A tryptophan on a loop, beside a helix lined with glutamates, is the most distinctive residue of this site on a rubrerythrin subfamily protein from Gammaproteobacteria.

Target sequence: MSNQQLGDFLAHSVELESEARERYLELAQAMIAHHNTDVAGFFNRMAEESRLHLEEVAEIAQDIELPGLKAWEFGWPEEESPEAVSYEAVHYRMSLRQAMLLALENERAAEKFYRSFADASSDGETRHLAAQFSAEEASHAAQLEKMLGKLPPDREHHLEEDDQPHMPE

Starting binder sequence: SVQALPVAIYRKNLDLLAEIVDALLASPNPEVRAIGEAGQRKLDAFAEYRDDPQLPYAFELRAVRYALAPVVRENQ

In silico complex, binder last:
């Protein structure tokens, strides 16, 4: 009983972190190809954080047989992720602020996922570990919010005098 | 130079979507099979970029995978 909840939790954790790492790597490579090197570096750092989390999960899971969940068996809280937005030109010229906001959304979604898993689990070890992962994601989100607060303000972007071809509606 | 990592990730996501689409097409429910047929058309279009994926298509592929997976789960 408890092994099933813990195994299910760990399998979801692996998939959540793997998806995050992959998405950050995709974004980083796209930014490199378009010479947006500061943003590419940020996404590579986020991908590395996801990889380190995968290593932590793997260490916890080394003596646990994880379920082989099918591509549809993961229970994700769904969302209007940034992927639903049309962003072809905007993505390639993303500011560091935009990249950090995207990462913050992902950290908050992960925090919510882990908290929901903890709240739904009857197994004490699973509840404890899920709550720990939720708190770690919350700490990462707080760090991103602090970094966002330190970014220099945009120079007079309010009037949009510099660029007319913003995204039309 | 070609960047191998986005290609490998894109191909993995093609395989995951293919698994989902195959499950939809195998459903005894004709409404679910129709969703699978639409998913197959999307998969075929994404597969044309398997060797040179572009960021919008990579994100759309992932979004389609996320949208279709619950349909399989709810109709197993």
């Amino acid at each position: 009983m408890s092994n099933q909840q813990l195994g299910d939790f760990l399998a979801h954790s692996v998939e959540l972190e793997s998806e995050a790492r992959e998405r950050y790597l995709e974004l980083a490579q796209a930014m490199i190809a378009h010479h947006n090197t500061d943003v590419a570096g940020f996404f590579n750092r986020m991908a590395e954080e996801s990889r380190l989390h995968l290593e932590e999960v793997a260490e916890i899971a080394q003596d646990i047989e994880l379920p082989g969940l099918k591509a549809w068996e993961f229970g994700w809280p769904e969302e209007e992720s940034p992927e639903a937005v049309s962003y072809e030109a905007v993505h390639y010229r993303m500011s560091l602020r935009q990249a950090m906001l995207l990462a913050l959304e992902n950290e908050r979604a992960a925090e919510k996922f882990y908290r929901s898993f903890a709240d739904a689990s009857s197994d004490g070890e699973t509840r404890h570990l899920a709550a720990q992962f939720s708190a770690e994601e919350a700490s990462h989100a707080a760090q991103l919010e602090k970094m966002l607060g330190k970014l220099p303000p945009d120079r007079e972007h309010h009037l949009e005098e510099d660029d007319q071809p913003h995204m039309p509606e | 130079s070609v960047q191998a990592l986005p290609v490998a990730i894109y191909r993995k996501n093609l395989d995951l979507l293919a698994e989902i689409v195959d499950a939809l097409l195998a459903s005894p429910n004709p409404e679910v099979r129709a969703i699978g047929e639409a998913g197959q058309r999307k998969l075929d279009a994404f597969a044309e970029y398997r060797d040179d994926p572009q960021l919008p298509y990579a994100f759309e592929l992932r979004a389609v995978r996320y949208a279709l997976a619950p349909v399989v789960r709810e109709n197993q």

The 76-residue minibinder initially meets the target through helices 1 and 3. The structures and outcomes here are model predictions, so experiments might show something different. Each trial makes substitutions in the template, the best binder so far, and is compared with it.

## Trial 1

What happens when Ala23Ser in helix 1 is paired with Tyr66Gly in helix 3?

Result: The design ranks far worse and cannot be placed reliably on the target. Ala23 rests against target Trp72, and Tyr66 hydrogen-bonds to target Glu19. Serine makes the first contact more polar and glycine removes the second side chain, so either could be responsible.

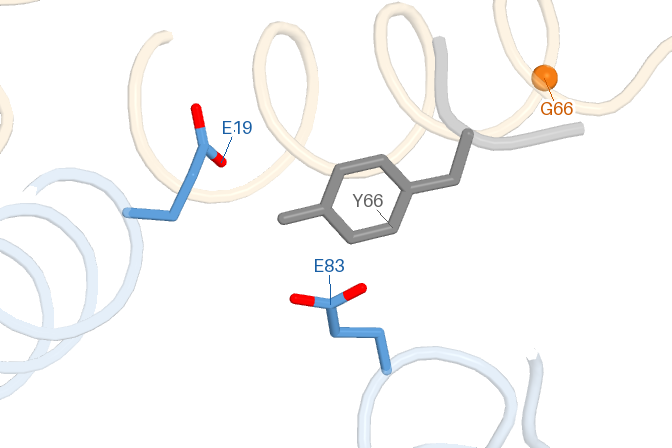
Tyr66Gly is overlaid on the template's pose, with the old side chain gray, the new residue orange, and target Glu19 and Glu83 blue. Each close-up shows one of several predicted models, with close polar atoms joined by dashes; the discussion ignores those that don't recur across predictions.

## Trial 2

How does Phe59Val in helix 3 fare?

Result: It ranks better and becomes the template. Phenylalanine contacts target Leu27 and Tyr87, while valine keeps only Tyr87. Elsewhere, binder Ile20 gains target Trp72, and binder Glu19 loses target Lys70 and Trp72. A smaller hydrophobic side chain may let the helices settle more comfortably.

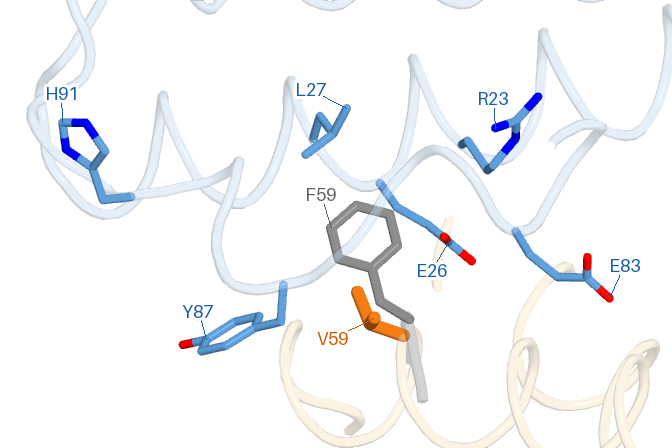
Phe59Val is shown with target Leu27 and Tyr87.

## Trial 3

What does Arg73Leu do near the end of helix 3?

Result: It is computed to be highly unfavorable, leaving the binder's position uncertain. Arginine lies against target Trp72 and hydrogen-bonds to the target backbone at Trp72 and Phe74. Leucine's side chain cannot donate those bonds, which probably explains the loss.

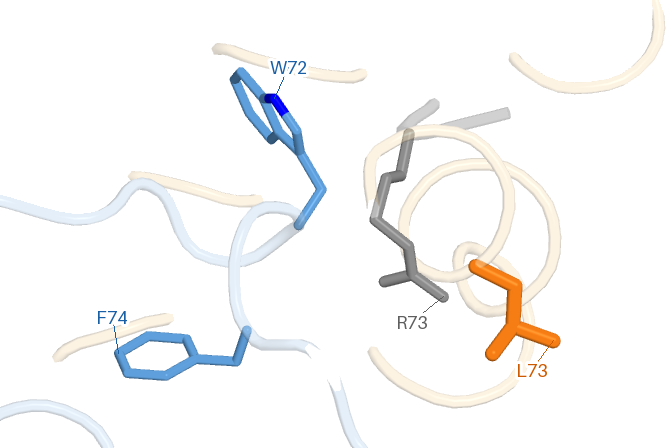
Arg73Leu is overlaid on the template's pose beside target Trp72 and Phe74.

## Trial 4

How do Asn13Asp in helix 1 and Ala58Ser in helix 3 rank together?

Result: They rank worse. Both original residues only graze the target. Ser58 gains a hydrogen bond to target Glu26, but Asp13 brings negative charge near target Glu22 and Glu26. Repulsion plausibly outweighs the new bond, though neither substitution is tested alone.

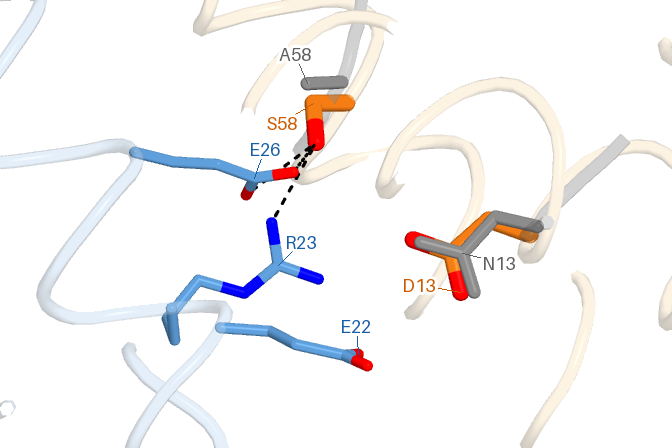
Asn13Asp and Ala58Ser appear with target Glu22, Arg23 and Glu26.

## Trial 5

What follows from Leu5Ile in helix 1 with Tyr66Phe in helix 3?

Result: The pair ranks far worse, and no dependable complex emerges. Isoleucine reshapes a side chain that touches target Leu25, while phenylalanine lacks the hydroxyl for bonding to target Glu19. Both look conservative, and their effects cannot be separated here.

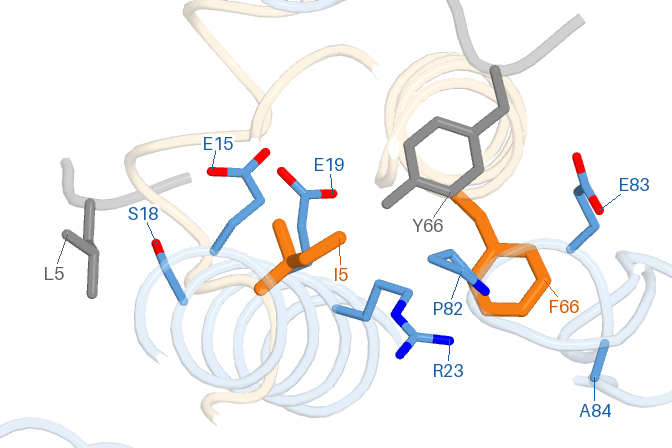
Tyr66Phe and Leu5Ile are overlaid on the template's pose, with target Glu15, Ser18 and Glu19 among those drawn.

## Trial 6

What is the effect of Arg65Asn in helix 3?

Result: It is computed to be unfavorable. Arginine forms salt bridges with target Glu15 and Glu19, whereas the short, neutral asparagine makes no lasting contact. Binder Arg73 also loses its bond to the backbone of target Trp72. This acidic patch appears to reward reach and positive charge.

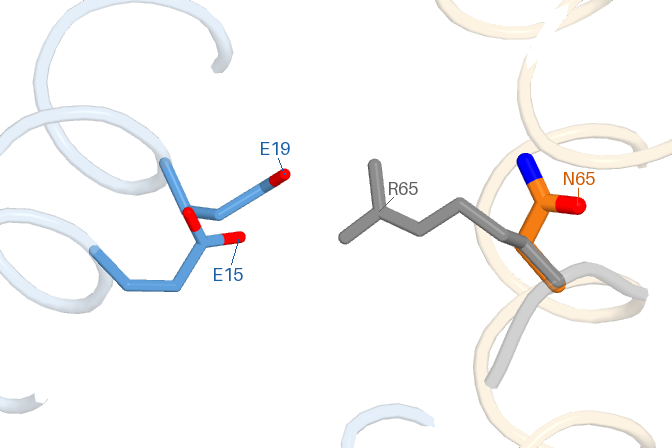
Arg65Asn is shown with target Glu15 and Glu19.

## Trial 7

Where does Tyr66Met in helix 3 leave the design?

Result: It ranks far worse. The binder adopts a different pose, in which methionine touches target Glu79 instead of Glu19. The change is isolated this time, suggesting that hydrophobic bulk cannot replace tyrosine's polar tip.

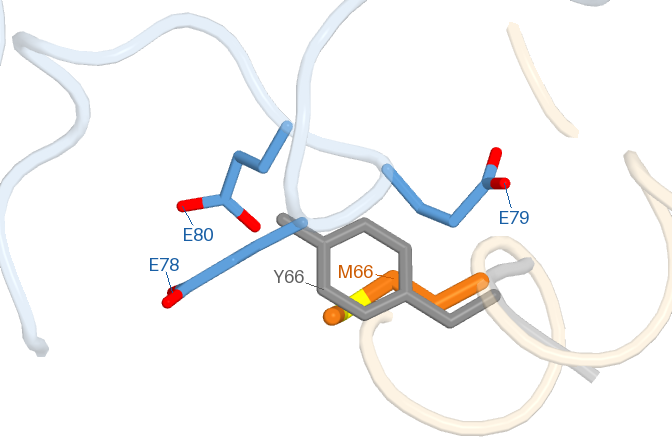
Tyr66Met appears with target Glu78, Glu79 and Glu80, with the template overlaid on the variant's pose.

## Trial 8

How does the binder respond to Glu19Met in helix 1 plus Arg62Gly in helix 3?

Result: The combination is computed to be highly unfavorable, with no trustworthy placement. Binder Glu19 only brushes target Trp72, but Arg62 forms salt bridges with target Glu19, Glu22 and Glu26. Losing that network is the likelier cause, and glycine can also destabilize a helix, but methionine may contribute.

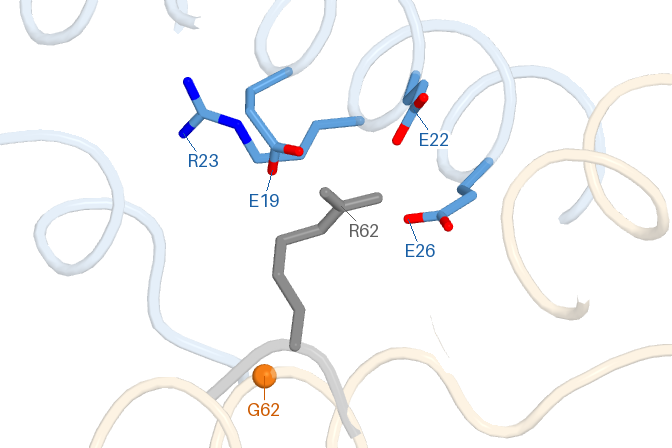
Arg62Gly is overlaid on the template's pose near target Glu19, Glu22, Arg23 and Glu26.

## Trial 9

What comes of Gln3Asn in helix 1 with Arg65Tyr in helix 3?

Result: The variant ranks far worse and sits differently on the target. Position 3 loses a faint contact with target Gln29. Tyr65 meets target Ala71 and bonds to its backbone, giving up arginine's salt bridges to target Glu15 and Glu19. In light of trial 6, the missing charge is the main suspect.

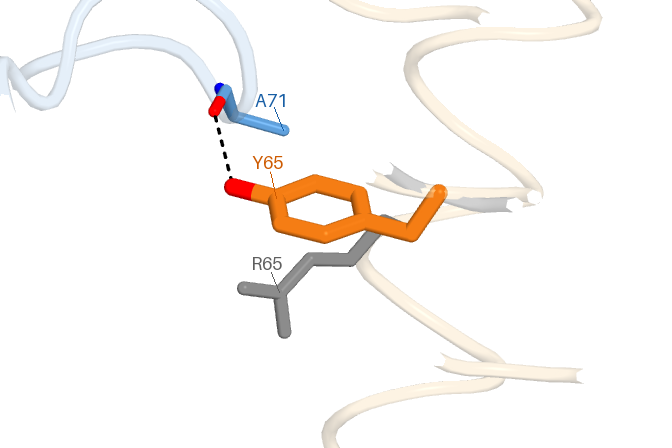
Arg65Tyr appears with target Ala71, with the template overlaid on the variant's pose.

## Trial 10

How does Gln3Arg, early in helix 1, compare?

Result: It ranks about the same and is not adopted. Either side chain merely skims target Gln29, so added positive charge seems to offer little at this edge.

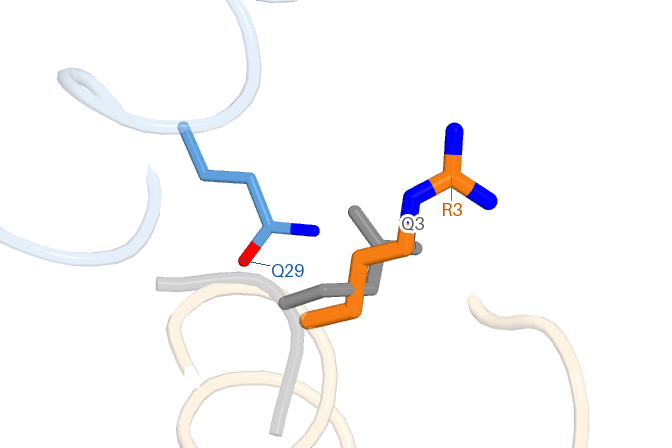
Gln3Arg is shown beside target Gln29.

## Trial 11

What does Pro6Leu in helix 1 change?

Result: It is computed to be favorable and joins Phe59Val in the template. Proline touches only target Gln29, while leucine also reaches target Leu25 and Glu26. Binder Pro56 gains target Met167, although binder Ile9 and Lys12 lose some packing. Leucine's broader coverage of the target helix may explain the gain.

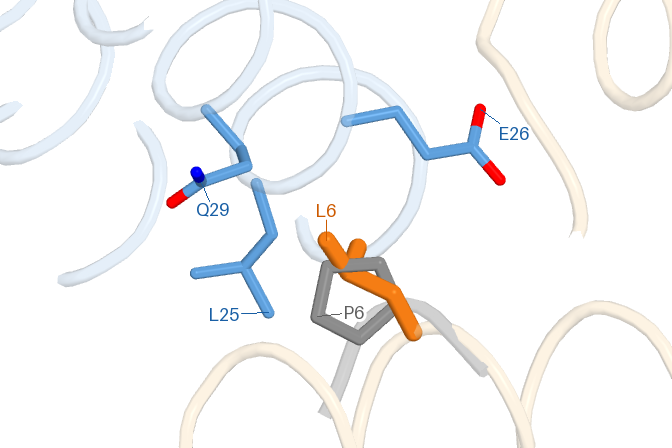
Pro6Leu appears with target Leu25, Glu26 and Gln29.

## Trial 12

How does Tyr66Arg in helix 3 rank?

Result: The ranking is essentially unchanged, and the template keeps tyrosine. A salt bridge to target Glu19 replaces the hydrogen bond and packing there. Tyrosine and arginine can both donate side-chain hydrogen bonds, unlike glycine, phenylalanine or methionine, which may be what this position needs.

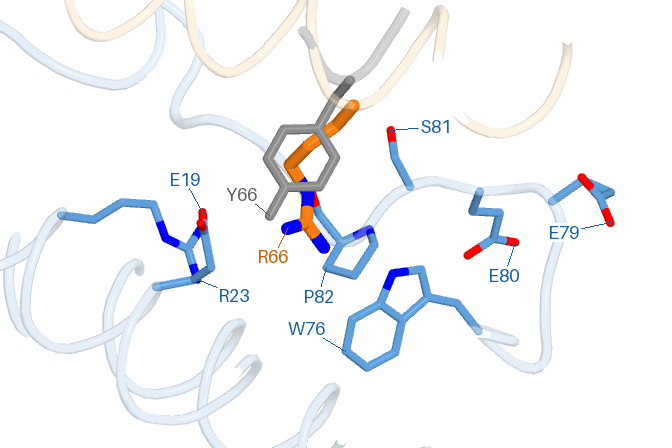
Tyr66Arg is shown with target residues including Glu19, Arg23 and Ser81.

## Trial 13

What happens with Glu60Arg and Ala69Gly, both in helix 3?

Result: Together they rank far worse, and the binding arrangement becomes uncertain. In the template, Glu60 lies against target Met167 and Ala69 against target Trp72. The charge reversal, the lost methyl group or a looser helix could each be to blame.

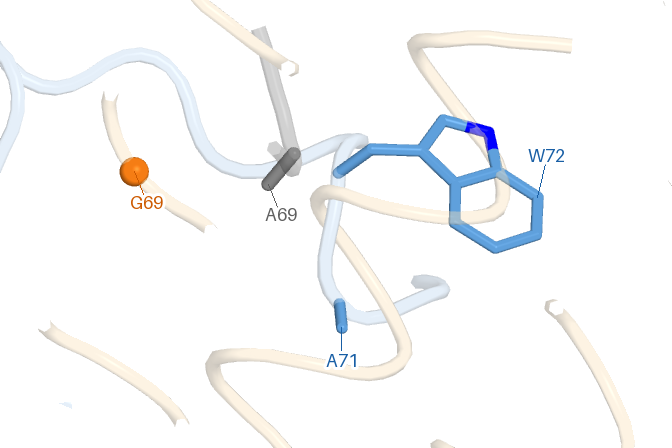
Ala69Gly is overlaid on the template's pose beside target Ala71 and Trp72.

## Trial 14

How do Ala23Val in helix 1 and Ala58Phe in helix 3 fare?

Result: The design ranks better, and both enter the template. Valine keeps the contact with target Trp72, and phenylalanine packs against target Glu26, which alanine hardly reaches. Extra nonpolar surface at either position may help. Binder Tyr66 loses its contacts with target Glu19, so that hydrogen bond seems dispensable in this setting.

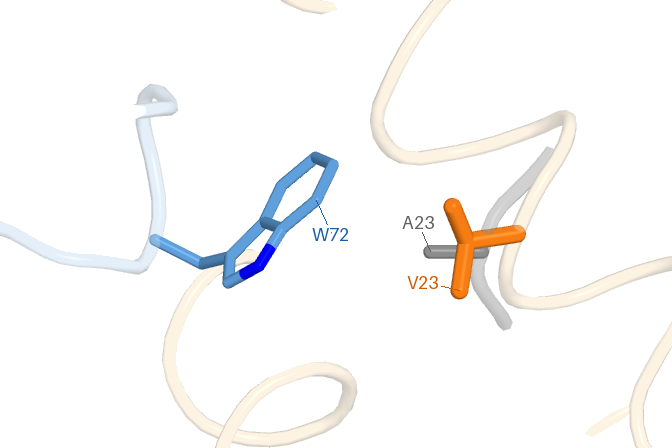
Ala23Val is shown with target Trp72.

## Trial 15

What is the effect of Leu55Trp in helix 3?

Result: It is computed to be highly unfavorable. Leucine nestles among target Glu26, Leu27, Ala30 and Pro165. Tryptophan keeps only Ala30 of these and adds target Tyr92, suggesting that it is too bulky for the space. Binder Tyr66 regains its bond to target Glu19 without rescuing the design.

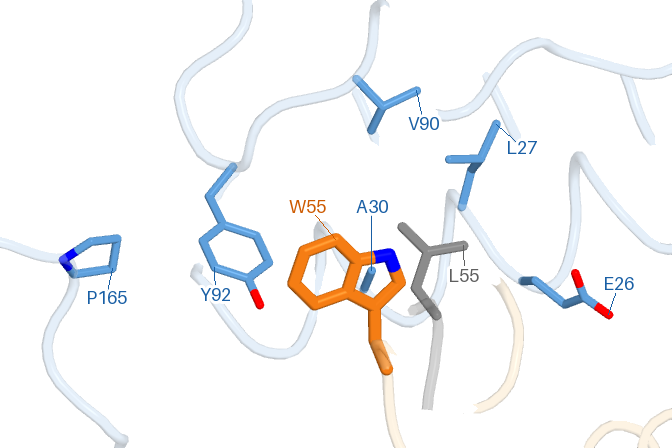
Leu55Trp appears with target Glu26, Leu27, Ala30, Tyr92 and Pro165.

## What the predictions favor

The best design carries Pro6Leu, Ala23Val, Ala58Phe and Phe59Val, and ranks far better than the start, with a confidently predicted interface.

Final binder sequence: SVQALLVAIYRKNLDLLAEIVDVLLASPNPEVRAIGEAGQRKLDAFAEYRDDPQLPYFVELRAVRYALAPVVRENQ

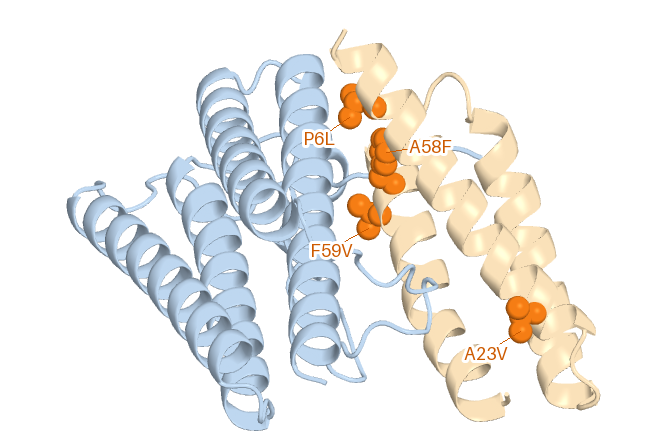
The final complex shows the target in pale blue and the binder in pale orange, with substituted side chains as orange spheres.

The predictions favor arginines at binder positions 62 and 65, facing the target's glutamates, and at 73, bonding to the backbone of the tryptophan loop. Single substitutions support 65 and 73, while the case for 62 rests on a paired trial. Binder position 66 appears to want a long hydrogen-bond donor, tyrosine or arginine, although the final tyrosine lies against target Ser81 instead of bonding to Glu19.

Around these polar residues, the predictions favor hydrophobic side chains of fitting size: leucine at binder positions 6 and 55, valine at 59, and Val23 together with Phe58. Binder Ile20, Val23, Ala69 and Val72 surround target Trp72.

They disfavor removing the interface arginines, placing a purely nonpolar side chain at 66, or enlarging 55 to tryptophan. Paired trials also argue, less firmly, against glycine along helix 3 and against negative charge near target Glu22 and Glu26.